# Remodelling a helical minibinder against an acyl carrier protein

The starting design is a 90-residue minibinder that lays its first two helices against a largely helical patch of the acyl carrier protein from Desulfoluna. Every structure and binding outcome here comes from computational prediction, not measurement.

Target sequence: MTVLGKIQATLADILDVDAENIGTETYLFRDLDVESIDLLELAVSLSSEFNIDVNDDEVFLKTLRVYLSEPGDHITDTRAYLMEKYPYLTASRVDEILADQEGGPVLKVKDIADYVTWRSDAA

Starting binder: SKVAEAQKLLDQHENARDRFIALFEQYKNDPKLLTKIVNYPIDGKAELDEDMADVKSALTEEQFALFEGDFKEVMADLEKLLPKMKKALQ

This is the structural model for those sequences.
């Protein structure tokens, strides 16, 4: 089973929904309405299943809004800043996030798969 | 309705508490994974306090009395988890 397939199955189990309704472009917050306990269970499950040390702030983009709106940091290149903070995101995905952010939380299933792959390779 | 919304919030907190207890029982002998969940009782209490205050302000005194005991029971359960988490990590 692929990394993505394992994450889809894990999310389906945590949320008690059909895995067939969870795609790469599915939003965790906007589409699946995840709660704090769901994220906690997911972080533990990913850490155990993939034998990696998941960082919640990194994988769930928890501080993204702060990075985008922090007034005293003199951020002149937001795109480059986000690529530094979230190395597992491609340039294309960062561009997508910047265009999408006014619609609410931007985290997608594919981002979690990319994080797990990146963290597994860095180990 | 406001009463239905209060019941939904209570159900969510009771469910989250039960799921957290299950996580603790599953991982209490795995220090690395246990440290990932150790702060939930503190964070869960903060969320519960906020939701309790919101429910209290949205309901009449008589309506809130129907829920107050159950909210406080969840709070007490989360408070009991704090020393258990500390002991398990020692």
């Amino acid at each position: 089973m692929t990394v993505l397939g394992k994450i889809q199955a894990t999310l389906a189990d945590i949320l008690d929904v059909d895995a067939e309704n969870i795609g790469t472009e599915t939003y965790l917050f906007r589409d699946l309405d995840v709660e704090s306990i769901d994220l906690l269970e997911l972080a533990v499950s990913l850490s155990s299943e993939f034998n990696i040390d998941v960082n919640d702030d990194e994988v769930f983009l928890k501080t993204l809004r702060v990075y985008l709106s922090e007034p005293g940091d003199h951020i002149t290149d937001t795109r480059a800043y986000l690529m530094e903070k979230y190395p597992y995101l491609t340039a294309s995905r960062v561009d997508e996030i910047l265009a999408d952010q006014e619609g609410g939380p931007v985290l997608k299933v594919k981002d979690i798969a990319d994080y797990v792959t990146w963290r597994s390779d860095a180990a | 309705s406001k009463v239905a919304e209060a019941q939904k919030l209570l159900d969510q907190h009771e469910n989250a508490r039960d799921r957290f207890i299950a996580l603790f029982e599953q991982y209490k002998n795995d220090p690395k994974l246990l440290t990932k969940i150790v702060n939930y009782p503190i964070d869960g209490k903060a969320e519960l306090d906020e939701d309790m205050a919101d429910v209290k302000s949205a309901l009449t005194e008589e309506q809130f009395a129907l829920f107050e005991g159950d909210f406080k029971e969840v709070m007490a359960d989360l408070e009991k988890l704090l020393p258990k988490m500390k002991k398990a990590l020692q």

The target presents a hydrophobic ridge of Ile37, Leu40 and Val44, bordered by acidic residues. From binder helix 1, Ala16 rests on target Ile37, Phe20 and Leu23 on target Leu40, and Tyr27 on target Val44, while Arg19 pairs with target Asp38 and Glu41. From binder helix 2, Ile37 and Tyr40 also meet target Leu40, Lys36 reaches the target loop at Asp53 and Val54, and Glu47 hydrogen-bonds to target Ser36.

Each mutant is made from the best design so far, the template, and judged against it. Replacements are always in the binder.

## F20I+L23V+L33N+Y40V

Binder Phe20, Leu23 and Tyr40 surround target Leu40, while Leu33 grazes target Val44, Ser47 and Ser48. Against the template, these replacements are predicted to make a far poorer binder.

No reliable docking emerges. Three shorter, β-branched side chains probably cover target Leu40 badly and suit helices less well.

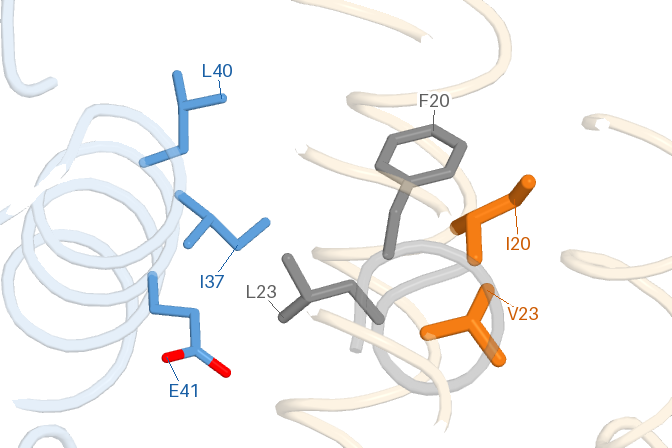
L23V and F20I near target Ile37, Leu40 and Glu41, with old side chains gray, new ones orange and target residues blue. Here and below, any dashes link polar atoms that lie close in one sampled model; the discussion ignores those that don't recur across predictions.

## A16I+R19Q+L23F+K36L

Binder Ala16 and Leu23 sit on the ridge, and Arg19 and Lys36 form salt bridges to the target's acidic border. Modelled binding deteriorates sharply versus the template.

The mutant cannot be placed with confidence. Losing two positive charges is a plausible cause, though added bulk at positions 16 and 23 could also interfere.

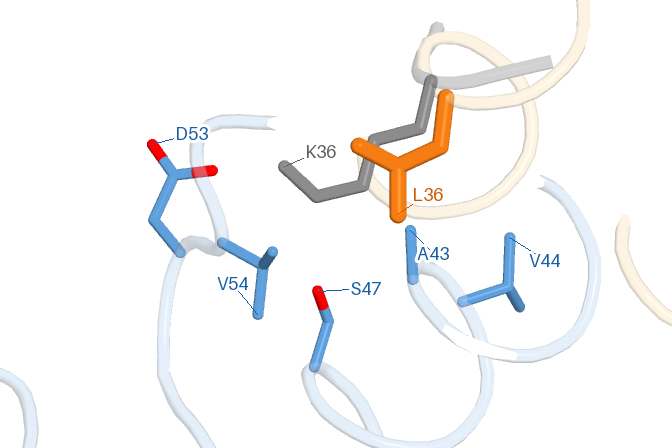
K36L laid onto the template's pose, near target Ser47, Asp53 and Val54.

## R19P+L23K+K36M+I37M

Binder Arg19 and Lys36 pair with target carboxylates, while Leu23 and Ile37 lean on target Leu40. Replacing all four seems to diminish predicted affinity greatly.

There is no trustworthy complex to inspect, but the liabilities are familiar: proline disrupts a helix, methionine cannot form a salt bridge, and Lys23 brings charge to the hydrophobic ridge.

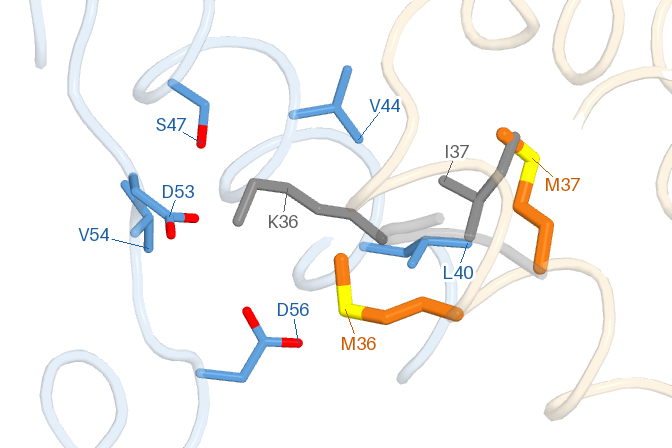
K36M and I37M superposed on the template's pose, beside target Leu40, Val44 and Asp53.

## I37F

Binder Ile37 lies against target Leu40. Phenylalanine here is predicted to give a weaker binder than the template.

The ring reaches both Leu40 and Val44 of the target, and binder Leu33 settles against target Ser47 and Ser48. These added contacts do not explain the loss; perhaps the ring fits only with strain.

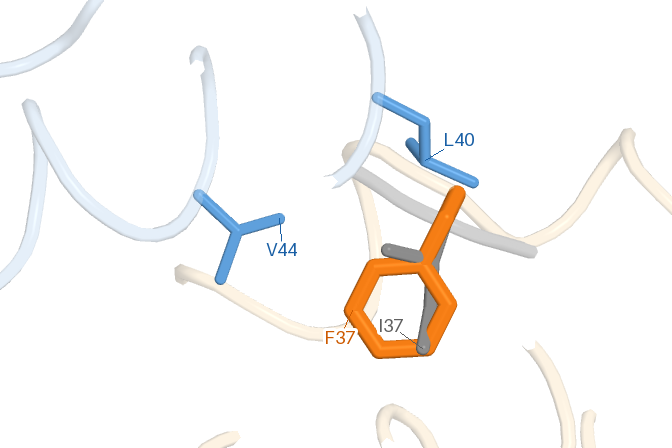
I37F beside target Leu40 and Val44.

## R19M+I37L

Binder Arg19 lies across target Ile37 and bridges target Asp38 and Glu41; the binder's own Ile37 touches target Leu40. With both replaced, computed binding falls far below the template's.

No dependable pose remains. Methionine offers a long hydrophobic chain without arginine's charge, which makes it the likelier culprit, although the leucine is not tested alone.

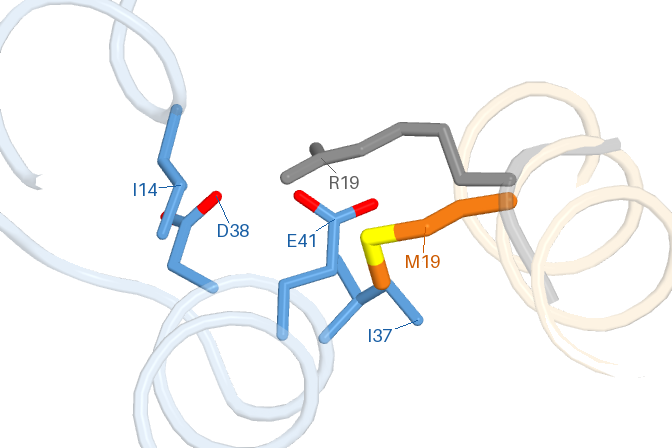
R19M laid onto the template's pose, near target Ile37, Asp38 and Glu41.

## Q63E

Gln63, on binder helix 3, has no persistent contact with the target. Glutamate here seems to enhance predicted affinity, and this mutant becomes the template.

Glu63 makes no lasting contact either, so the interface offers no explanation. An effect on the binder's own fold is possible.

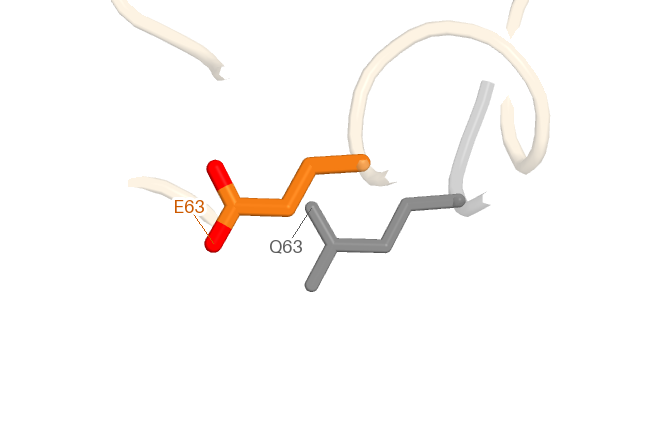
Q63E, with no target residue near enough to draw.

## R19Y+K36N+Y40S+E47Y

Binder Arg19 and Lys36 supply salt bridges, Tyr40 covers target Leu40, and Glu47 hydrogen-bonds to target Ser36. Replacing them is expected to leave a much poorer binder than the template.

The binder adopts a different pose, in which none of the new residues steadily engages the target. Presumably too many anchors have gone at once.

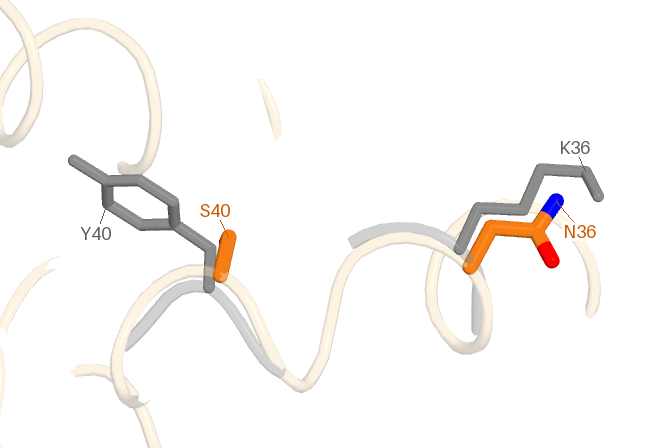
K36N and Y40S, with the old binder laid onto the new pose and no target residue close enough to show.

## A16V+F20A

Binder Ala16 touches target Ile37, and Phe20, one turn along, touches target Leu40. Predicted binding deteriorates markedly with this pair of replacements.

The docking becomes uncertain. Alanine may leave a hollow where the ring was, and valine may crowd its neighbour on the target.

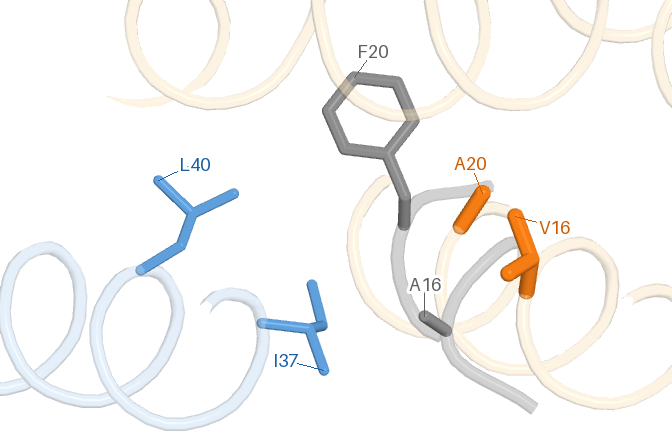
F20A and A16V with target Ile37 and Leu40.

## Q12N+R19Q+L23E+K32D

Binder Gln12 hydrogen-bonds to target Glu35, Arg19 and Leu23 both contact target Glu41, and Lys32 brushes target Asn51. The combination seems to cut modelled affinity severely.

No convincing pose is found. Removing two positive charges and adding two negative ones probably sets up repulsion with this acidic surface.

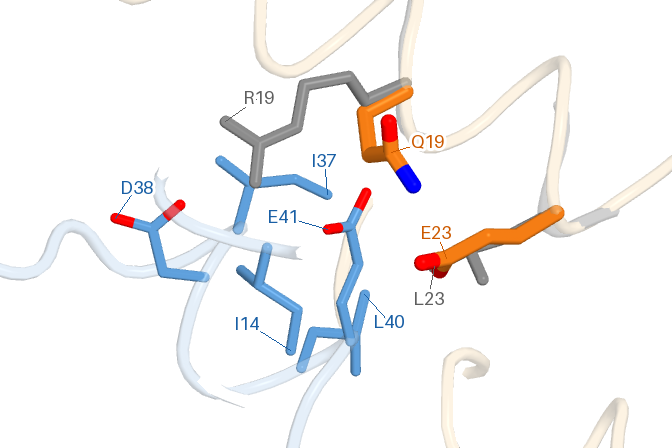
R19Q and L23E overlaid on the template's pose, near target Asp38, Leu40 and Glu41.

## L33T+Y40M

On binder helix 2, Leu33 skims target Val44, Ser47 and Ser48, and Tyr40 rests on target Leu40. Against the template, this mutant is predicted to bind far more weakly.

Its placement is unreliable. Flexible methionine may be a poor substitute for the ring, and threonine may weaken the helix.

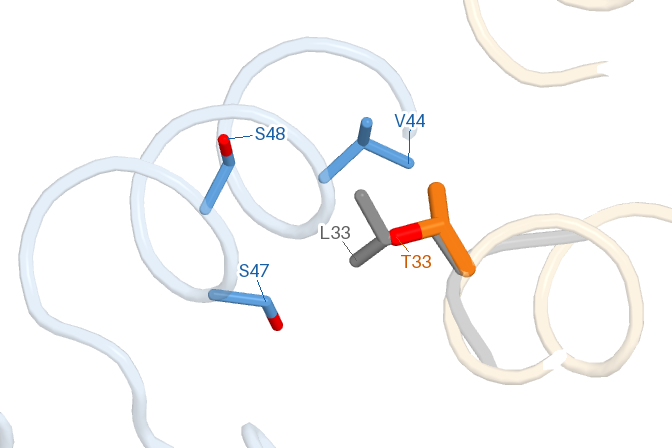
L33T beside target Val44, Ser47 and Ser48.

## Q12K+A16M+F20L+K36R

Binder Gln12, Ala16 and Phe20 meet target Glu35, Ile37 and Leu40 respectively, and Lys36 pairs with target Asp53. Computed binding declines versus the template.

Binder Arg36 keeps the hydrogen bond to the target Val54 backbone and switches its salt bridge to target Asp56. On helix 1, however, Lys12 and Leu20 make only glancing contact and Met16 makes none that lasts. Binder Tyr40 gains target Ile37, while Glu47 releases target Ser36. The loosened first helix may account for the decline.

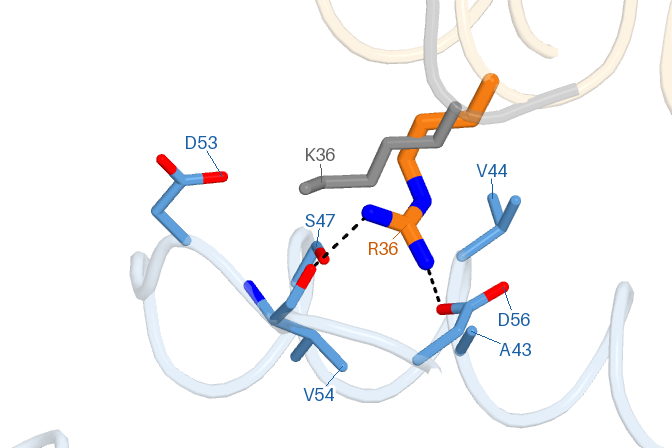
K36R near target Asp53, Val54 and Asp56.

## F20H

Binder Phe20 sits against target Leu40. Histidine seems to leave predicted affinity about intact, and the template stays as it is.

His20 only grazes target Ile37 and Leu40. Binder helix 2 trades partners, with Lys36 moving from target Asp53 to Asp56, and Ile37 from target Leu40 to Val44. Tight packing at position 20 may be dispensable when a ring remains and the neighbours adjust.

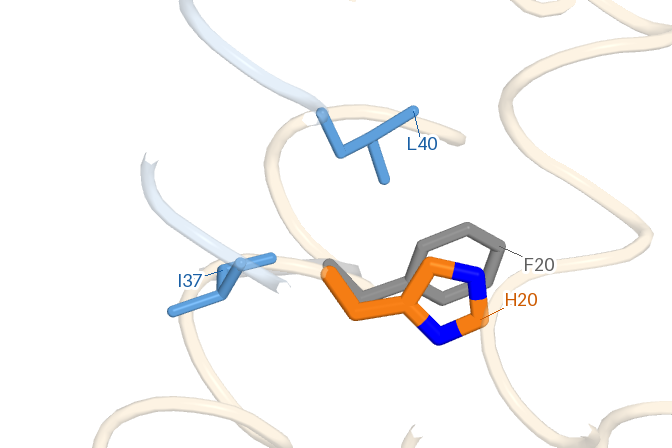
F20H with target Ile37 and Leu40.

## Y27N+K45M

Binder Tyr27 lies on target Val44, whereas Lys45 in helix 2 has no steady target partner. The pair is predicted to make a better binder, and both replacements enter the template.

Asn27 scarcely reaches target Val44, but binder Leu23 now packs there; Met45 stays out of the interface. Removing the bulky ring may let helix 1 seat better, though either replacement could be responsible.

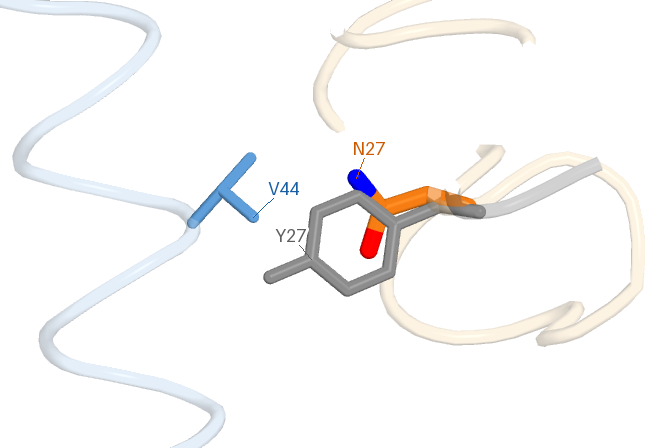
Y27N beside target Val44.

## Q12Y+A16W+R19A+K36L

Binder Gln12 and Ala16 contact target Glu35 and Ile37, while Arg19 and Lys36 hold the acidic border. Modelled binding deteriorates steeply versus the template.

Tyr12 and Trp16 both hydrogen-bond to target Ser36, Ala19 still touches target Ile37, and Leu36 lies on target Ala43 and Val44. These contacts apparently cannot repay the lost salt bridges and the lost hydrogen bonds of binder Lys36 and Glu47.

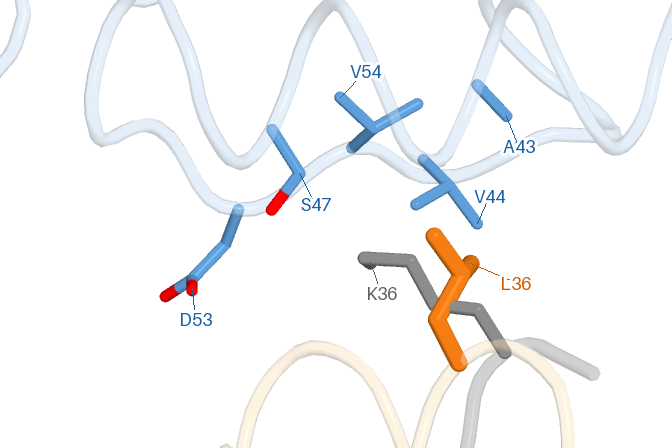
K36L among target Ala43, Val44, Ser47, Asp53 and Val54.

## K2R+A6G+P41L+L66M

These four positions are spread over three binder helices, and none steadily touches the target. Together the replacements seem to enhance computed affinity, and all are carried forward.

The new residues also lack steady contacts, yet the interface shifts. Binder Phe20 gains target Ile37, Lys36 leaves target Ser47 and Asp53 for target Leu40 and Ala43, and Glu47 lets go of target Ser36. Removing a proline may relax helix 2, but no mutant isolates that change.

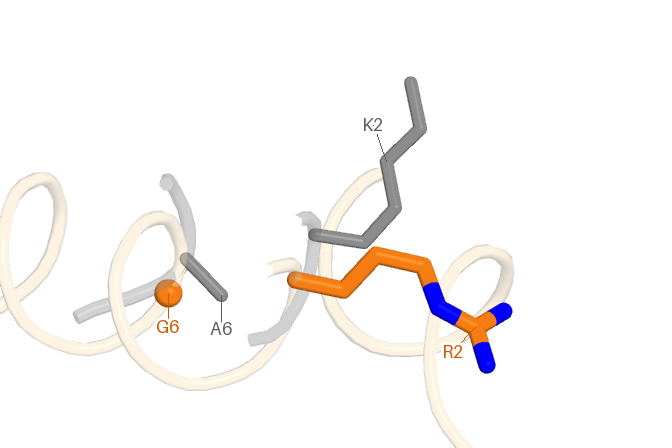
K2R and A6G, with no target residue within drawing range.

## K32R+Y40F

In this template, binder Lys32 pairs with target Asp53, and Tyr40 covers target Leu40 while hydrogen-bonding to target Asp56 and Lys62. The two replacements are predicted to leave a poorer binder.

Phe40 packs against target Ser36, Ile37 and Leu40 but lacks the hydroxyl for those bonds. Arg32 exchanges the salt bridge for a hydrogen bond to target Asn51. Either polar loss could matter, as could the reduced packing of binder Phe20 and Ile37.

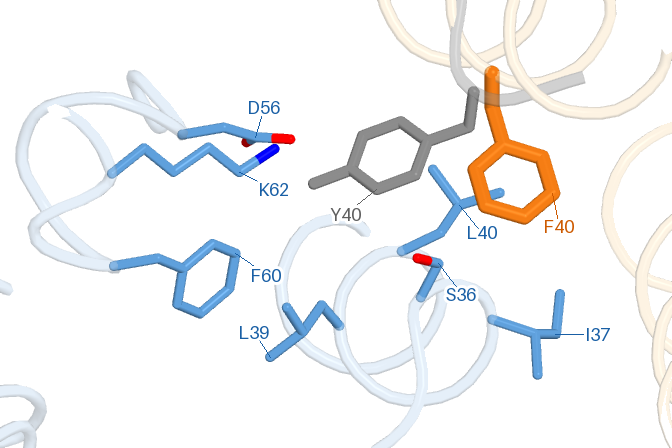
Y40F among target Ser36, Leu40, Asp56 and Lys62.

## A16W

The methyl group of binder Ala16 rests on target Ile37. With tryptophan there, predicted binding weakens versus the template.

Trp16 keeps that contact and hydrogen-bonds to target Ser36, but binder Gln12 loses target Glu35 and binder Ile37 loses target Leu40. The indole probably makes room for itself at their expense.

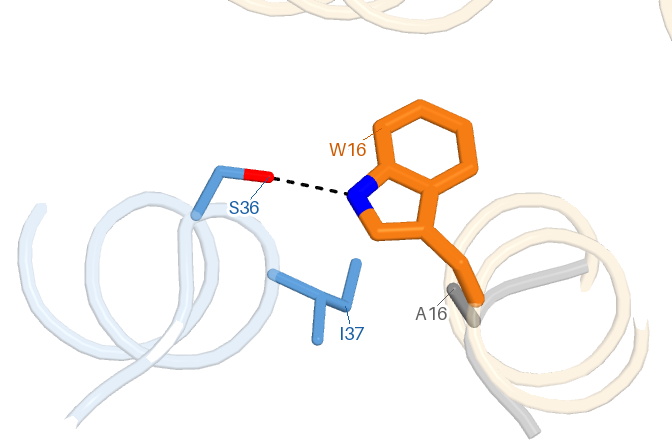
A16W beside target Ser36 and Ile37.

## R19Q+L33S

Binder Arg19 bridges target Asp38 and Glu41, and Leu33 now sits on target Val44. This pair of replacements seems to diminish modelled affinity greatly.

Gln19 still lies on target Ile37 but forms neither salt bridge, and Ser33 hardly reaches target Val44. Lost charge pairing and lost hydrophobic cover may both contribute.

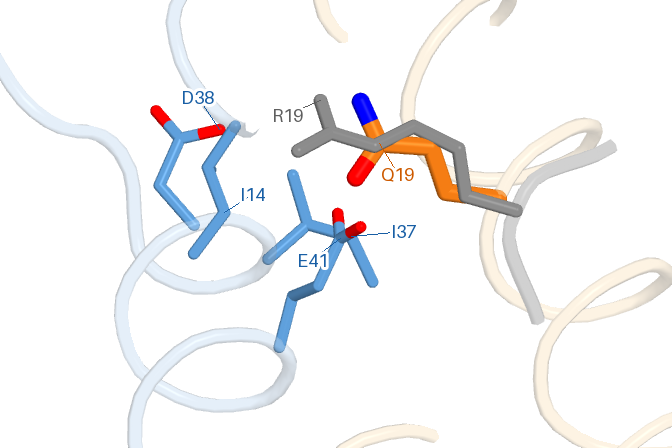
R19Q near target Ile14, Ile37, Asp38 and Glu41.

## The final design and what the target wants

The best design carries K2R+A6G+Y27N+P41L+K45M+Q63E+L66M. It has a confidently modelled interface and is predicted to bind far better than the start.

Final binder: SRVAEGQKLLDQHENARDRFIALFEQNKNDPKLLTKIVNYLIDGMAELDEDMADVKSALTEEEFAMFEGDFKEVMADLEKLLPKMKKALQ

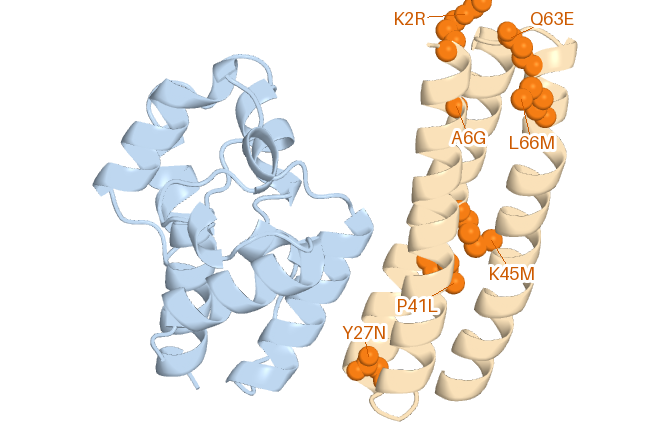
The final complex, with the target pale blue, the binder pale orange and side chains that differ from the start as orange spheres.

The predictions favor close hydrophobic cover over the target's Ile37, Leu40 and Val44. In the binder, that means a small Ala16, a ring at position 20 (phenylalanine or histidine), and aliphatic Leu23, Leu33 and Ile37.

Around this core, they favor positive charges and hydrogen-bonding groups facing the target's acids. Binder Arg19 pairs with target Asp38 and Glu41, and every mutant lacking it is predicted to bind far worse, although it is never replaced alone. Binder Lys32 meets target Asp53, Lys36 holds target Asp56 and the Val54 backbone, Gln12 bonds to target Glu35, and Tyr40 combines packing with hydrogen bonds to target Asp56 and Lys62.

The models argue against neutralizing or reversing those charges, trimming several core side chains together, or putting large aromatics at binder positions 16 and 37, even when new contacts appear. Apart from Y27N, every retained replacement lies outside the interface, so the predictions favor keeping these anchors and varying the scaffold around them.